The target is a bacterial metallopeptidase family protein: METIEFEKLAARAMRRLPRWFRERLDNVVVTVRPAPTRAQAARFGRGLLGLYEGVPLLDRGAFYSGAMPDKITLFKSNIEAGCADAGEVEAKVRHTLMHEIAHHFGMSDEELLEKGLY

The starting binder is an antibody Fv: VH: EVQLVESGGGLVQPGRSLRLSCTASGFTFELYTMSWVRQAPGKGLEWVAEINTLFRYYHTEYAESVKGRFTISRDDSKSIVYLQMNSLRTEDTALYYCTRNRQYYPHTPPEDYGDSIVWGKGTTVTVSS VL: DIQMTQSPSSVSASVGDRVTITCRASQSIDNYLNWYQQKPGKAPKLLIYAASNLQSGVPSRFSGSGSGTDFTLTISSLQPEDFASYFCQQYFDTPYTFGGGTKVEME

This is the structural model for those sequences.
């Protein structure tokens, strides 16, 4: 689908997240890229669906003129792969966001399996 | 105790199909990327395909030499990974190993990768007239 | 595809010798490199991961070094059980290609 349509689905997926996840997105920017960079793919795999990036306030130092929000990047081509329709794309975006938020706040994949959050 | 047992190899004619299976035990199968590596008689190792976990929606990658002919798949409920091999060629003749690997995440340094790697004993595929 | 050029293709050596094997990648792979040992009729056994980390249970006479494009496996004092073939593998990007191998054989 077109990038604009994908972004609209992403916005809808964000509104449909469970409360615990929505609260953790209040200060997070969600962006869309066509694919991971080569460096990202090497570190995290070519099938990378999303990536949470944040800089702790202590790492910003005295030279930092303003705080940037944390960022989740969605990798559009990898998310769309294997989807039959827009409903499947939206579900995959929602699961990707949940997975990235869960990992950033300390849940392992093993814990996600145990809790059925996948 | 961690084990990978391949099966389904045999002698087949060119153009025919064969399905390999790899049964895993001794670990939580759902958490690992699984792959196939082959070794032709007297030759080096060639990576063939991989399949990722549910958390990557079972993303697959293939070597160019097998793309469009081979399909990797997995059944997490049975802890089995498969390799469906269609349109077999004589150059597909090899010992096929199943391997276990781990998907890297931002919090998983590459130094932990080695503890995740496991190889099976392999199953032989011979494609000849 | 990332090509891995391994040399030498074979080494004749005696017990106690220092053996050095090299791999060169066609592009930078950072430290995303494994070294394997393979004996006839057996599956490969991991020796070194992330270019320099010794796998659990592997003797300390094995060591790995390098980053970027040039990598080295060293056996500081060859033992009888070390006569085998050795392979590098990059896992920087798919396909995760192997070097052509080095056969270490008794002189």
């Amino acid at each position: 689908m077109e990038t604009i349509e994908f972004e609209k689905l992403a916005a809808r997926a964000m509104r449909r997240l469970p409360r615990w996840f929505r609260e953790r997105l209040d200060n997070v920017v969600v962006t869309v890229r066509p694919a991971p960079t080569r460096a990202q793919a090497a570190r995290f795999g070519r099938g990378l669906l999303g990536l949470y990036e944040g800089v702790p306030l202590l790492d910003r130092g005295a030279f930092y003129s303003g705080a940037m929000p944390d960022k989740i990047t969605l990798f559009k081509s990898n998310i769309e792969a294997g989807c039959a329709d827009a409903g499947e794309v939206e579900a995959k975006v929602r699961h990707t966001l949940m997975h990235e938020i869960a990992h950033h706040f300390g849940m392992s994949d093993e814990e996600l399996l145990e809790k059925g959050l996948y | 105790e961690v084990q990978l047992v391949e099966s389904g190899g045999g002698l087949v004619q060119p153009g025919r199909s064969l399905r390999l299976s790899c049964t895993a035990s001794g670990f939580t199968f759902e958490l690992y990327t699984m792959s196939w590596v082959r070794q032709a008689p007297g030759k080096g190792l060639e990576w063939v395909a991989e399949i990722n976990t549910l958390f990557r929606y079972y993303h697959t990658e293939y070597a160019e030499s097998v793309k469009g002919r081979f399909t990797i798949s997995r059944d997490d409920s049975k802890s089995i990974v498969y390799l469906q091999m269609n349109s077999l060629r004589t150059e597909d003749t090899a010992l096929y190993y199943c391997t276990r690997n781990r998907q890297y995440y931002p919090h998983t340094p590459p130094e932990d990768y080695g503890d995740s790697i496991v190889w099976g004993k392999g199953t032989t595929v011979t494609v000849s007239s | 595809d990332i090509q891995m050029t391994q040399s030498p293709s074979s080494v004749s050596a005696s017990v106690g010798d220092r053996v050095t094997i090299t791999c060169r990648a066609s592009q930078s792979i950072d430290n995303y490199l494994n070294w394997y040992q393979q004996k006839p009729g057996k599956a490969p056994k991991l020796l070194i991961y992330a270019a320099s980390n010794l796998q659990s249970g592997v003797p300390s006479r094995f060591s790995g070094s390098g980053s970027g494009t040039d990598f080295t496996l060293t056996i500081s004092s060859l033992q009888p059980e070390d006569f085998a073939s050795y392979f590098c593998q990059q896992y920087f990007d798919t396909p995760y290609t192997f070097g052509g191998g080095t056969k270490v054989e008794m002189e």

The site takes in the target's stretch from R38 to G50, with its arginines R43 and R46, a helical surface bearing K92, H95, H99, E100 and H103, and a patch formed by D109, E110, L112, L113 and Y118. Numbering is sequential along each chain. All structures and outcomes here are computed predictions, plausible but untested. Each mutant is compared with the template, the best design so far.

Would ordering heavy-chain L54S and Y105L with light-chain D93E give me a better binder than I have now? No, a worse one is predicted. In the template, heavy-chain L54 rests on target Y118, heavy-chain Y105 touches target H99 and hydrogen-bonds to D109, and light-chain D93 pairs with target R46. The mutant cannot be placed reliably. Lost nonpolar surface, a missing hydroxyl or a displaced charge could each be responsible.

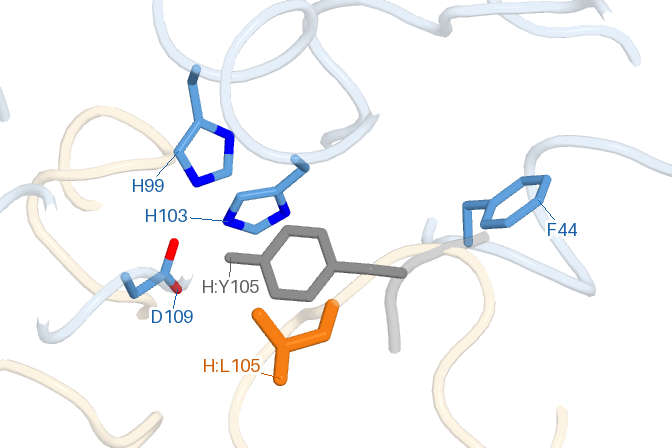
Heavy-chain Y105L, with the old side chain in gray, the new one in orange, and target F44, H99, H103 and D109 in blue. Dashes in these pictures mark polar contacts in a single prediction; the text goes by what most predictions agree on, which may be fewer bonds.

True or false: heavy-chain Y57T would cost the binder some of its binding? True, and the predicted loss is large. This CDR-H2 tyrosine lies against target L49, K92 and H95 and hydrogen-bonds to the histidine. With threonine, no dependable pose emerges. Its short, branched side chain probably cannot reach those partners, and nothing in this mutant appears to compensate.

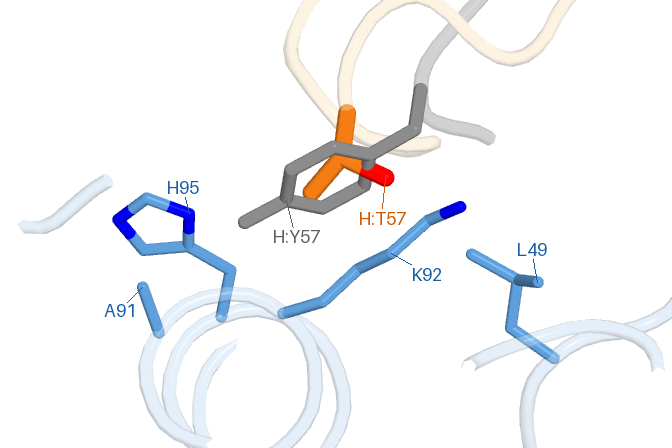
Heavy-chain Y57T beside target L49, A91, K92 and H95.

Are heavy-chain L31K and F55R with light-chain T94Q expected to enhance or reduce affinity? They are expected to reduce it sharply. Heavy-chain L31 contacts target D109, E110 and L113, heavy-chain F55 nestles among target H99, D109, L112, L113 and Y118, and light-chain T94 grazes target R46. Putting two charges in place of hydrophobic side chains may disrupt the shared patch, but the mutant's pose is uncertain and no single mutation can be blamed.

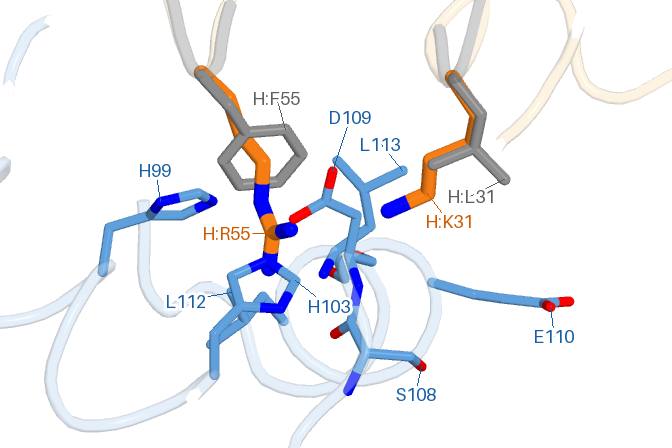
Heavy-chain F55R and L31K overlaid on the template's pose, near target H99, D109, E110, L112 and L113.

Might the heavy-chain Y104H and S116M mutant be expected to bind more poorly? No, it is predicted to bind better, and it becomes the template. Both mutations lie in CDR-H3. Histidine only brushes target R43 and F44, as tyrosine does, and neither serine nor methionine holds a steady contact. The contacts leave this gain unexplained.

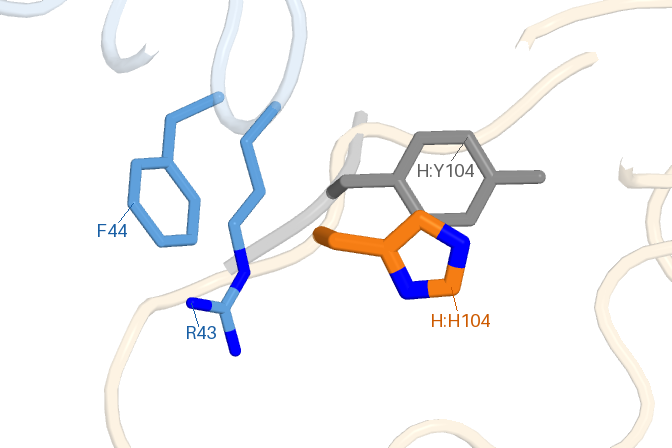
Heavy-chain Y104H beside target R43 and F44.

Would you expect heavy-chain L31I and Y57W with light-chain F92D to help this binder engage the target? No, they are predicted to hinder it badly, leaving no reliable pose. Heavy-chain L31 normally meets target D109, E110 and L113, heavy-chain Y57 hydrogen-bonds to target H95, and light-chain F92 covers target R38 and A42. Altered branching, a bulkier ring without the hydroxyl, or a small acid replacing an aromatic could each spoil the fit.

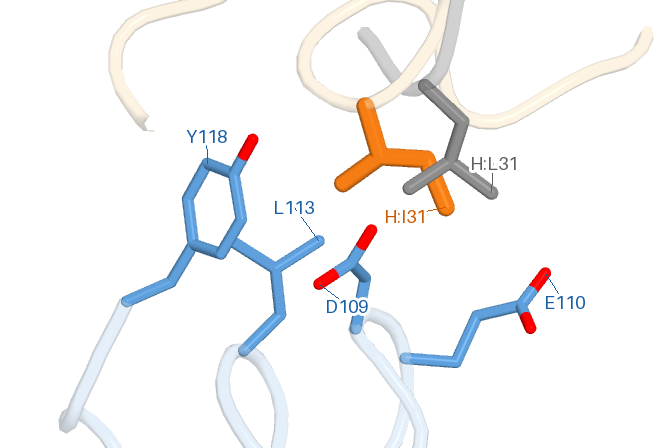
Heavy-chain L31I near target D109, E110, L113 and Y118.

Is the heavy-chain E30R mutant better, worse or the same as the template for binding? Worse, by prediction. The CDR-H1 arginine leans on target L113, which glutamate scarcely reaches, and heavy-chain L31 and T53 gain contacts with target Y118. However, heavy-chain F55 loses its packing against target D109, L112 and L113. That loss may outweigh the new contacts.

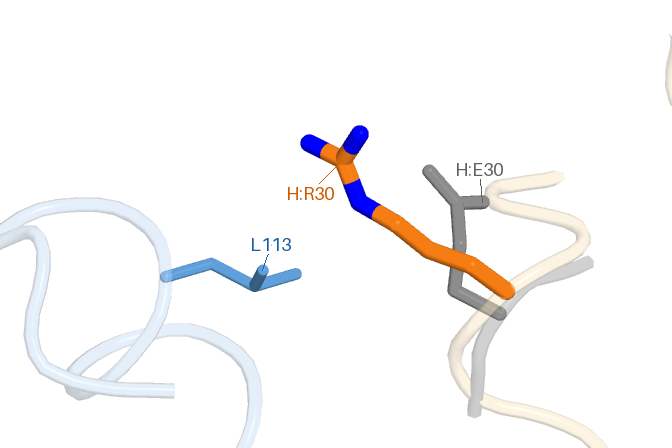
Heavy-chain E30R beside target L113.

Would ordering heavy-chain N101P give me a better binder? Yes, a better one is predicted, and it becomes the template. Neither side chain makes steady contact with the target. Elsewhere, heavy-chain R56 gains packing against target G47, while heavy-chain Y105 loses packing against target D109. Proline restricts the backbone, so it may favor a useful CDR-H3 shape.

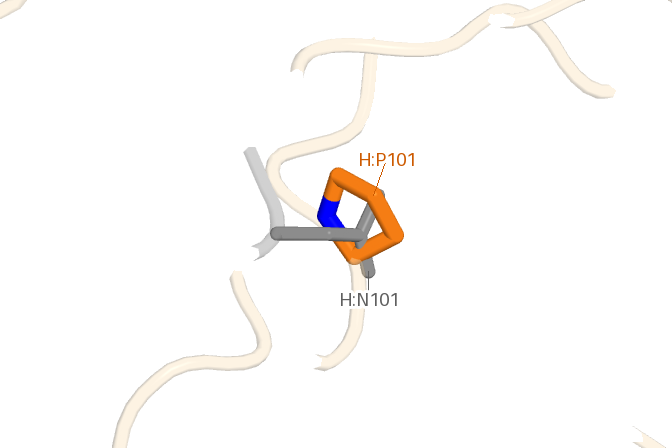
Heavy-chain N101P, with no target residue close enough to draw.

True or false: heavy-chain L54R and F55I with light-chain Y32A would cost some binding? False; predicted binding is retained, and the template stays. The arginine keeps leucine's contact with target Y118 and adds a hydrogen bond to its backbone. Isoleucine keeps target H99 and Y118 but trades D109, L112 and L113 for H95, while alanine gives up target A42 and R43. New hydrogen bonds, including heavy-chain T53 to target Y118 and heavy-chain H104 to the target A42 backbone, may offset the lost packing.

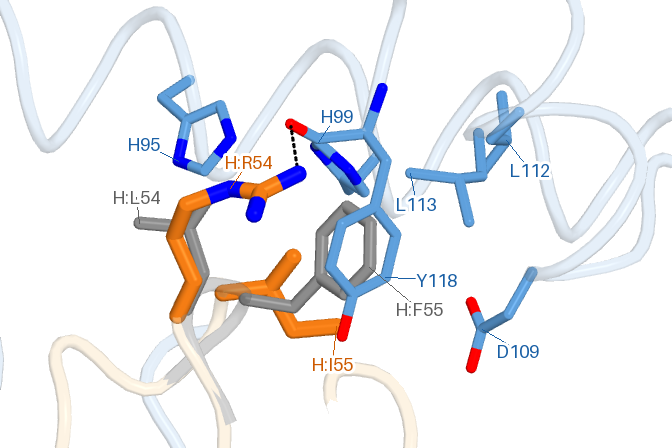
Heavy-chain F55I and L54R among target H95, H99, D109, L112, L113 and Y118.

Are heavy-chain F55R and Y57F expected to be affinity-enhancing or affinity-reducing? They are expected to be neither, so they are not kept. Arginine loses contact with target L112 and L113 but forms salt bridges with E100 and D109 and a hydrogen bond to H103. The new phenylalanine lies against target L49, K92 and H95 without tyrosine's hydrogen bond. The pocket around heavy-chain position 55 is both oily and acidic, so charge pairing can apparently substitute for some packing, although the earlier F55R combination suggests that context matters.

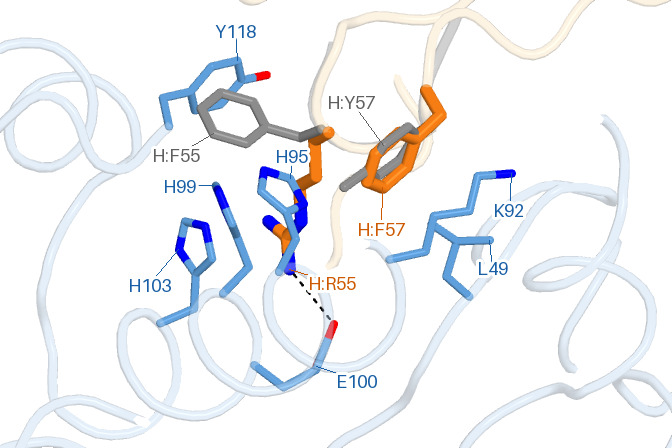
Heavy-chain F55R and Y57F with target L49, K92, H95, H99, E100, H103 and Y118.

Might heavy-chain L54I and H104E with light-chain F92M make the design bind more poorly? Yes, poorer binding is expected. Isoleucine still touches target Y118, and methionine keeps target A42 while adding R38. Heavy-chain H104, however, now lies along target R43, F44 and G45 in the template, and glutamate retains only R43, without a salt bridge. That reduced coverage is a plausible cause, though it is not tested alone.

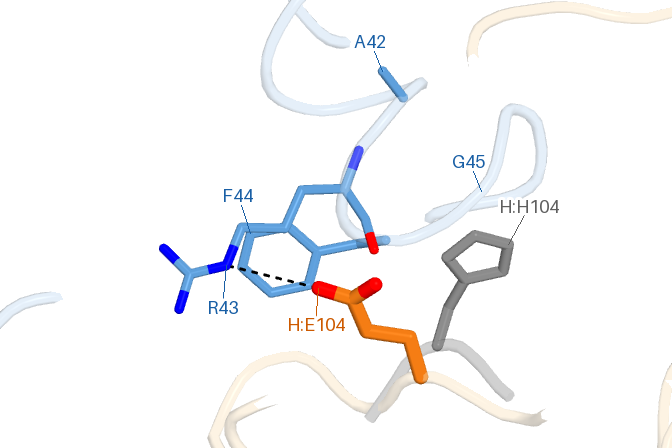
Heavy-chain H104E beside target A42, R43, F44 and G45.

Would you expect heavy-chain H107L with light-chain Y32Q and D93Q to help engagement? No, a large loss is predicted. In the template, heavy-chain H107 meets target H103, light-chain Y32 lies over target A42 and R43, and light-chain D93 forms a salt bridge with target R46. The mutant has no trustworthy pose. Removing two rings and a charge may weaken too many points at once.

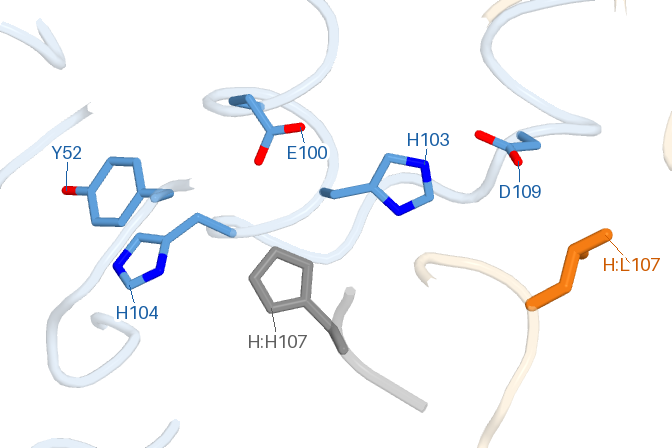
Heavy-chain H107L overlaid on the template's pose, near target Y52, E100, H103, H104 and D109.

Is the mutant with heavy-chain E30R and T108S and light-chain Y32F better, worse or the same for binding? It is predicted to be better and becomes the template. Arginine again rests on target L113, heavy-chain position 108 has no steady contact before or after, and phenylalanine keeps target A42 but loses R43. Heavy-chain P106 also loses target F44. Unlike with E30R alone, heavy-chain F55 keeps its packing, so the changed background may accommodate the arginine better.

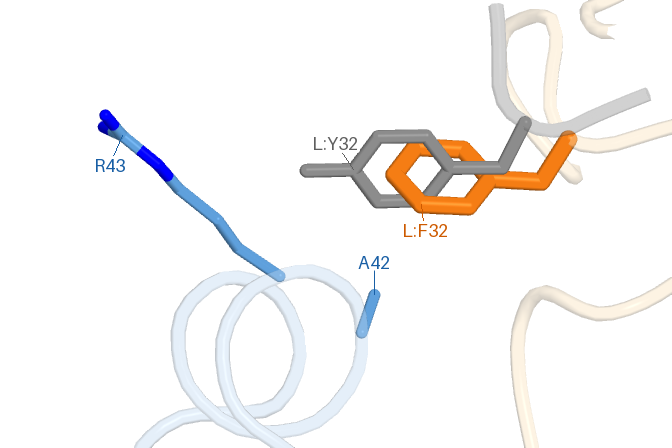
Light-chain Y32F beside target A42 and R43.

Would ordering light-chain F32Y give me a better binder than I have now? No, an equivalent one is predicted, and the template stays. Restoring the hydroxyl adds target R43 to the existing A42 contact without evident benefit. This suggests that the preceding gain owes more to the heavy-chain mutations.

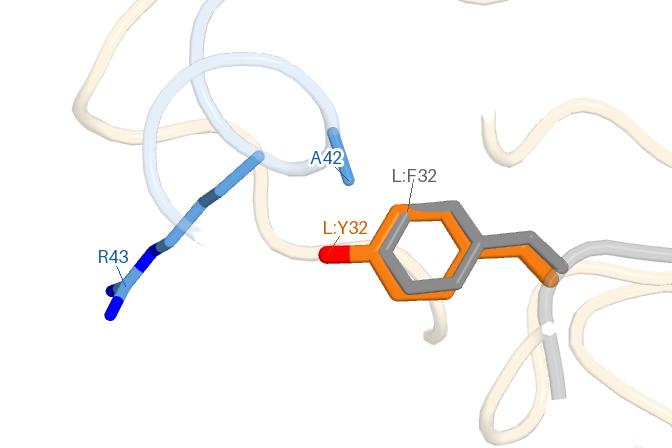
Light-chain F32Y beside target A42 and R43.

True or false: heavy-chain R30G, N52Q and H104P would cost some binding? True, a loss is predicted. Glycine gives up arginine's contact with target L113, and glutamine only skims target R46 and G47, where asparagine has no steady contact. Proline keeps target F44 but loses R43 and G45. A new backbone hydrogen bond between heavy-chain Y105 and target R43 seems insufficient to repay the lost packing.

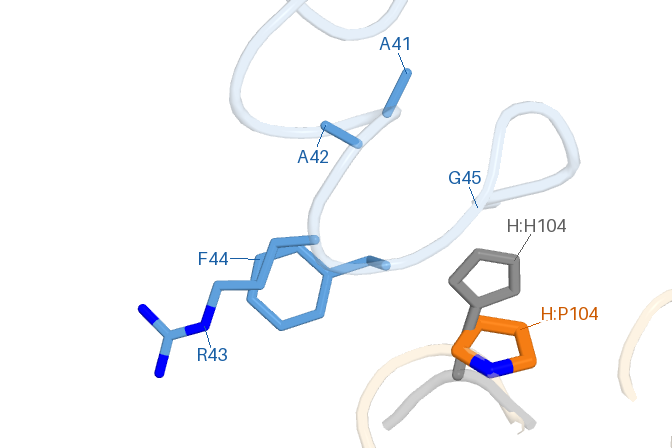
Heavy-chain H104P along target A41, A42, R43, F44 and G45.

Is heavy-chain Y57A with light-chain Q27E expected to enhance or reduce affinity? Neither is expected, and the template stays. Alanine loses target H95 and hardly reaches L49 and K92, while glutamate turns a hydrogen bond with target R38 into a salt bridge. Heavy-chain N52 and R56 gain hydrogen bonds to the target backbone around G45 and R46, although heavy-chain E61 loses its salt bridge. These new bonds may explain why losing the tyrosine is tolerated here but not in Y57T.

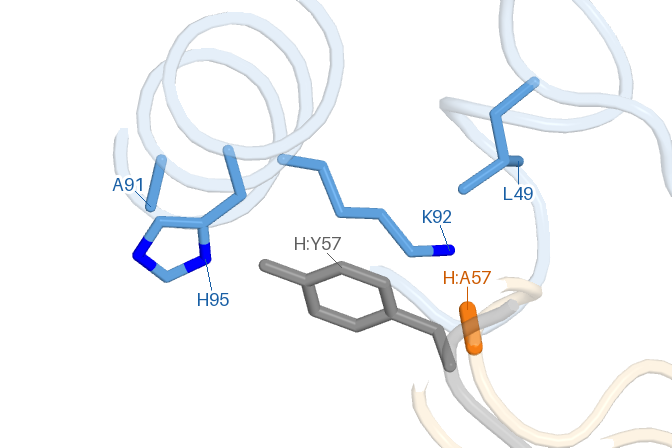
Heavy-chain Y57A near target L49, A91, K92 and H95.

Might the mutant with heavy-chain N52D and G114E and light-chain F32Y bind more poorly? No, better binding is expected, and it becomes the template. Tyrosine regains target R43 alongside A42, but that mutation alone is neutral on the same template. The gain therefore probably involves one or both new acids. Neither position contacts the target steadily before or after, so loop shaping or distant attraction to the target's arginines remains conjecture.

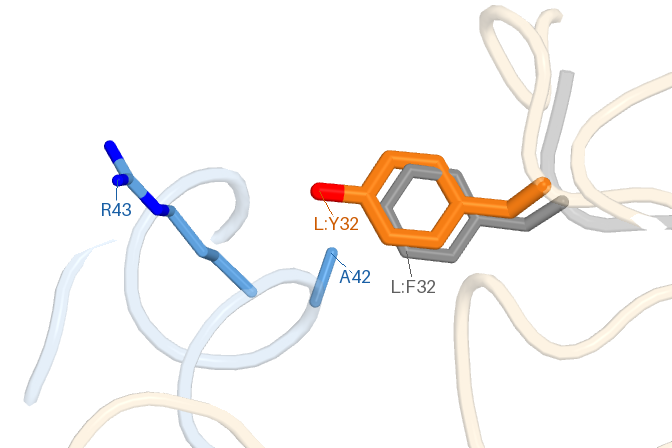
Light-chain F32Y with target A42 and R43.

Would you expect heavy-chain F55Y, R56G and Y113D to help this binder engage the target? No, they are predicted to hinder it severely, and no reliable pose remains. Heavy-chain F55 fills the pocket by target L112 and L113, heavy-chain R56 hydrogen-bonds to the target F44 backbone and lies along G47 and L48, and heavy-chain Y113 has no steady contact. The added hydroxyl may crowd the pocket, and glycine may loosen CDR-H2 while removing its hold on the target loop. An indirect effect of the aspartate is also possible.

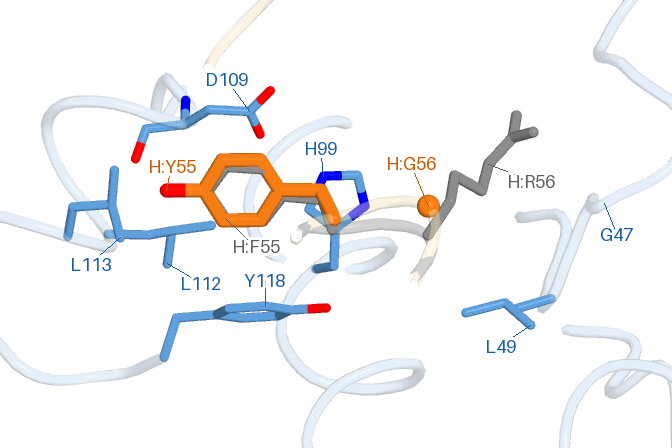
Heavy-chain F55Y and R56G overlaid on the template's pose, near target G47, L49, H99, D109, L112, L113 and Y118.

The best design carries heavy-chain E30R, N52D, N101P, Y104H, T108S, G114E and S116M with the original light chain. It is predicted to bind far better than the start, with a confidently modelled interface.

Its sequence is: VH: EVQLVESGGGLVQPGRSLRLSCTASGFTFRLYTMSWVRQAPGKGLEWVAEIDTLFRYYHTEYAESVKGRFTISRDDSKSIVYLQMNSLRTEDTALYYCTRPRQHYPHSPPEDYEDMIVWGKGTTVTVSS VL: DIQMTQSPSSVSASVGDRVTITCRASQSIDNYLNWYQQKPGKAPKLLIYAASNLQSGVPSRFSGSGSGTDFTLTISSLQPEDFASYFCQQYFDTPYTFGGGTKVEME

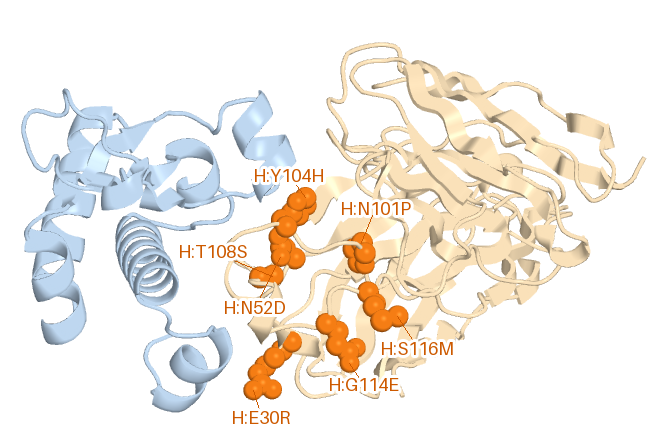
The whole final complex, with the target in pale blue, the binder in pale orange and side chains that differ from the start as orange spheres.

For this target, the predictions favor an interface built around CDR-H2. Heavy-chain L54 and F55 supply hydrophobic surface to target Y118 and its neighboring pocket, heavy-chain R56 holds the target loop, and heavy-chain Y57 sets an aromatic ring by target L49, K92 and H95. Alternatives at heavy-chain positions 55 and 57 only break even, in combinations that add polar bonds.

Around this core, the predictions favor acids at heavy-chain 61 and light-chain 93 facing target R46, and aromatics at light-chain 32 and 92 over target A42. Histidines suit heavy-chain 104, by target F44 and G45, and heavy-chain 107, by target H99 and E100. Several of these preferences rest on combined mutations or contacts alone. CDR-H3 positions without steady target contact also deserve attention: every predicted improvement changes one, though only heavy-chain N101P is isolated. The predictions disfavor shrinking heavy-chain Y57 without compensation, disturbing the packing of heavy-chain F55 for a peripheral contact, and stripping several established contacts at once.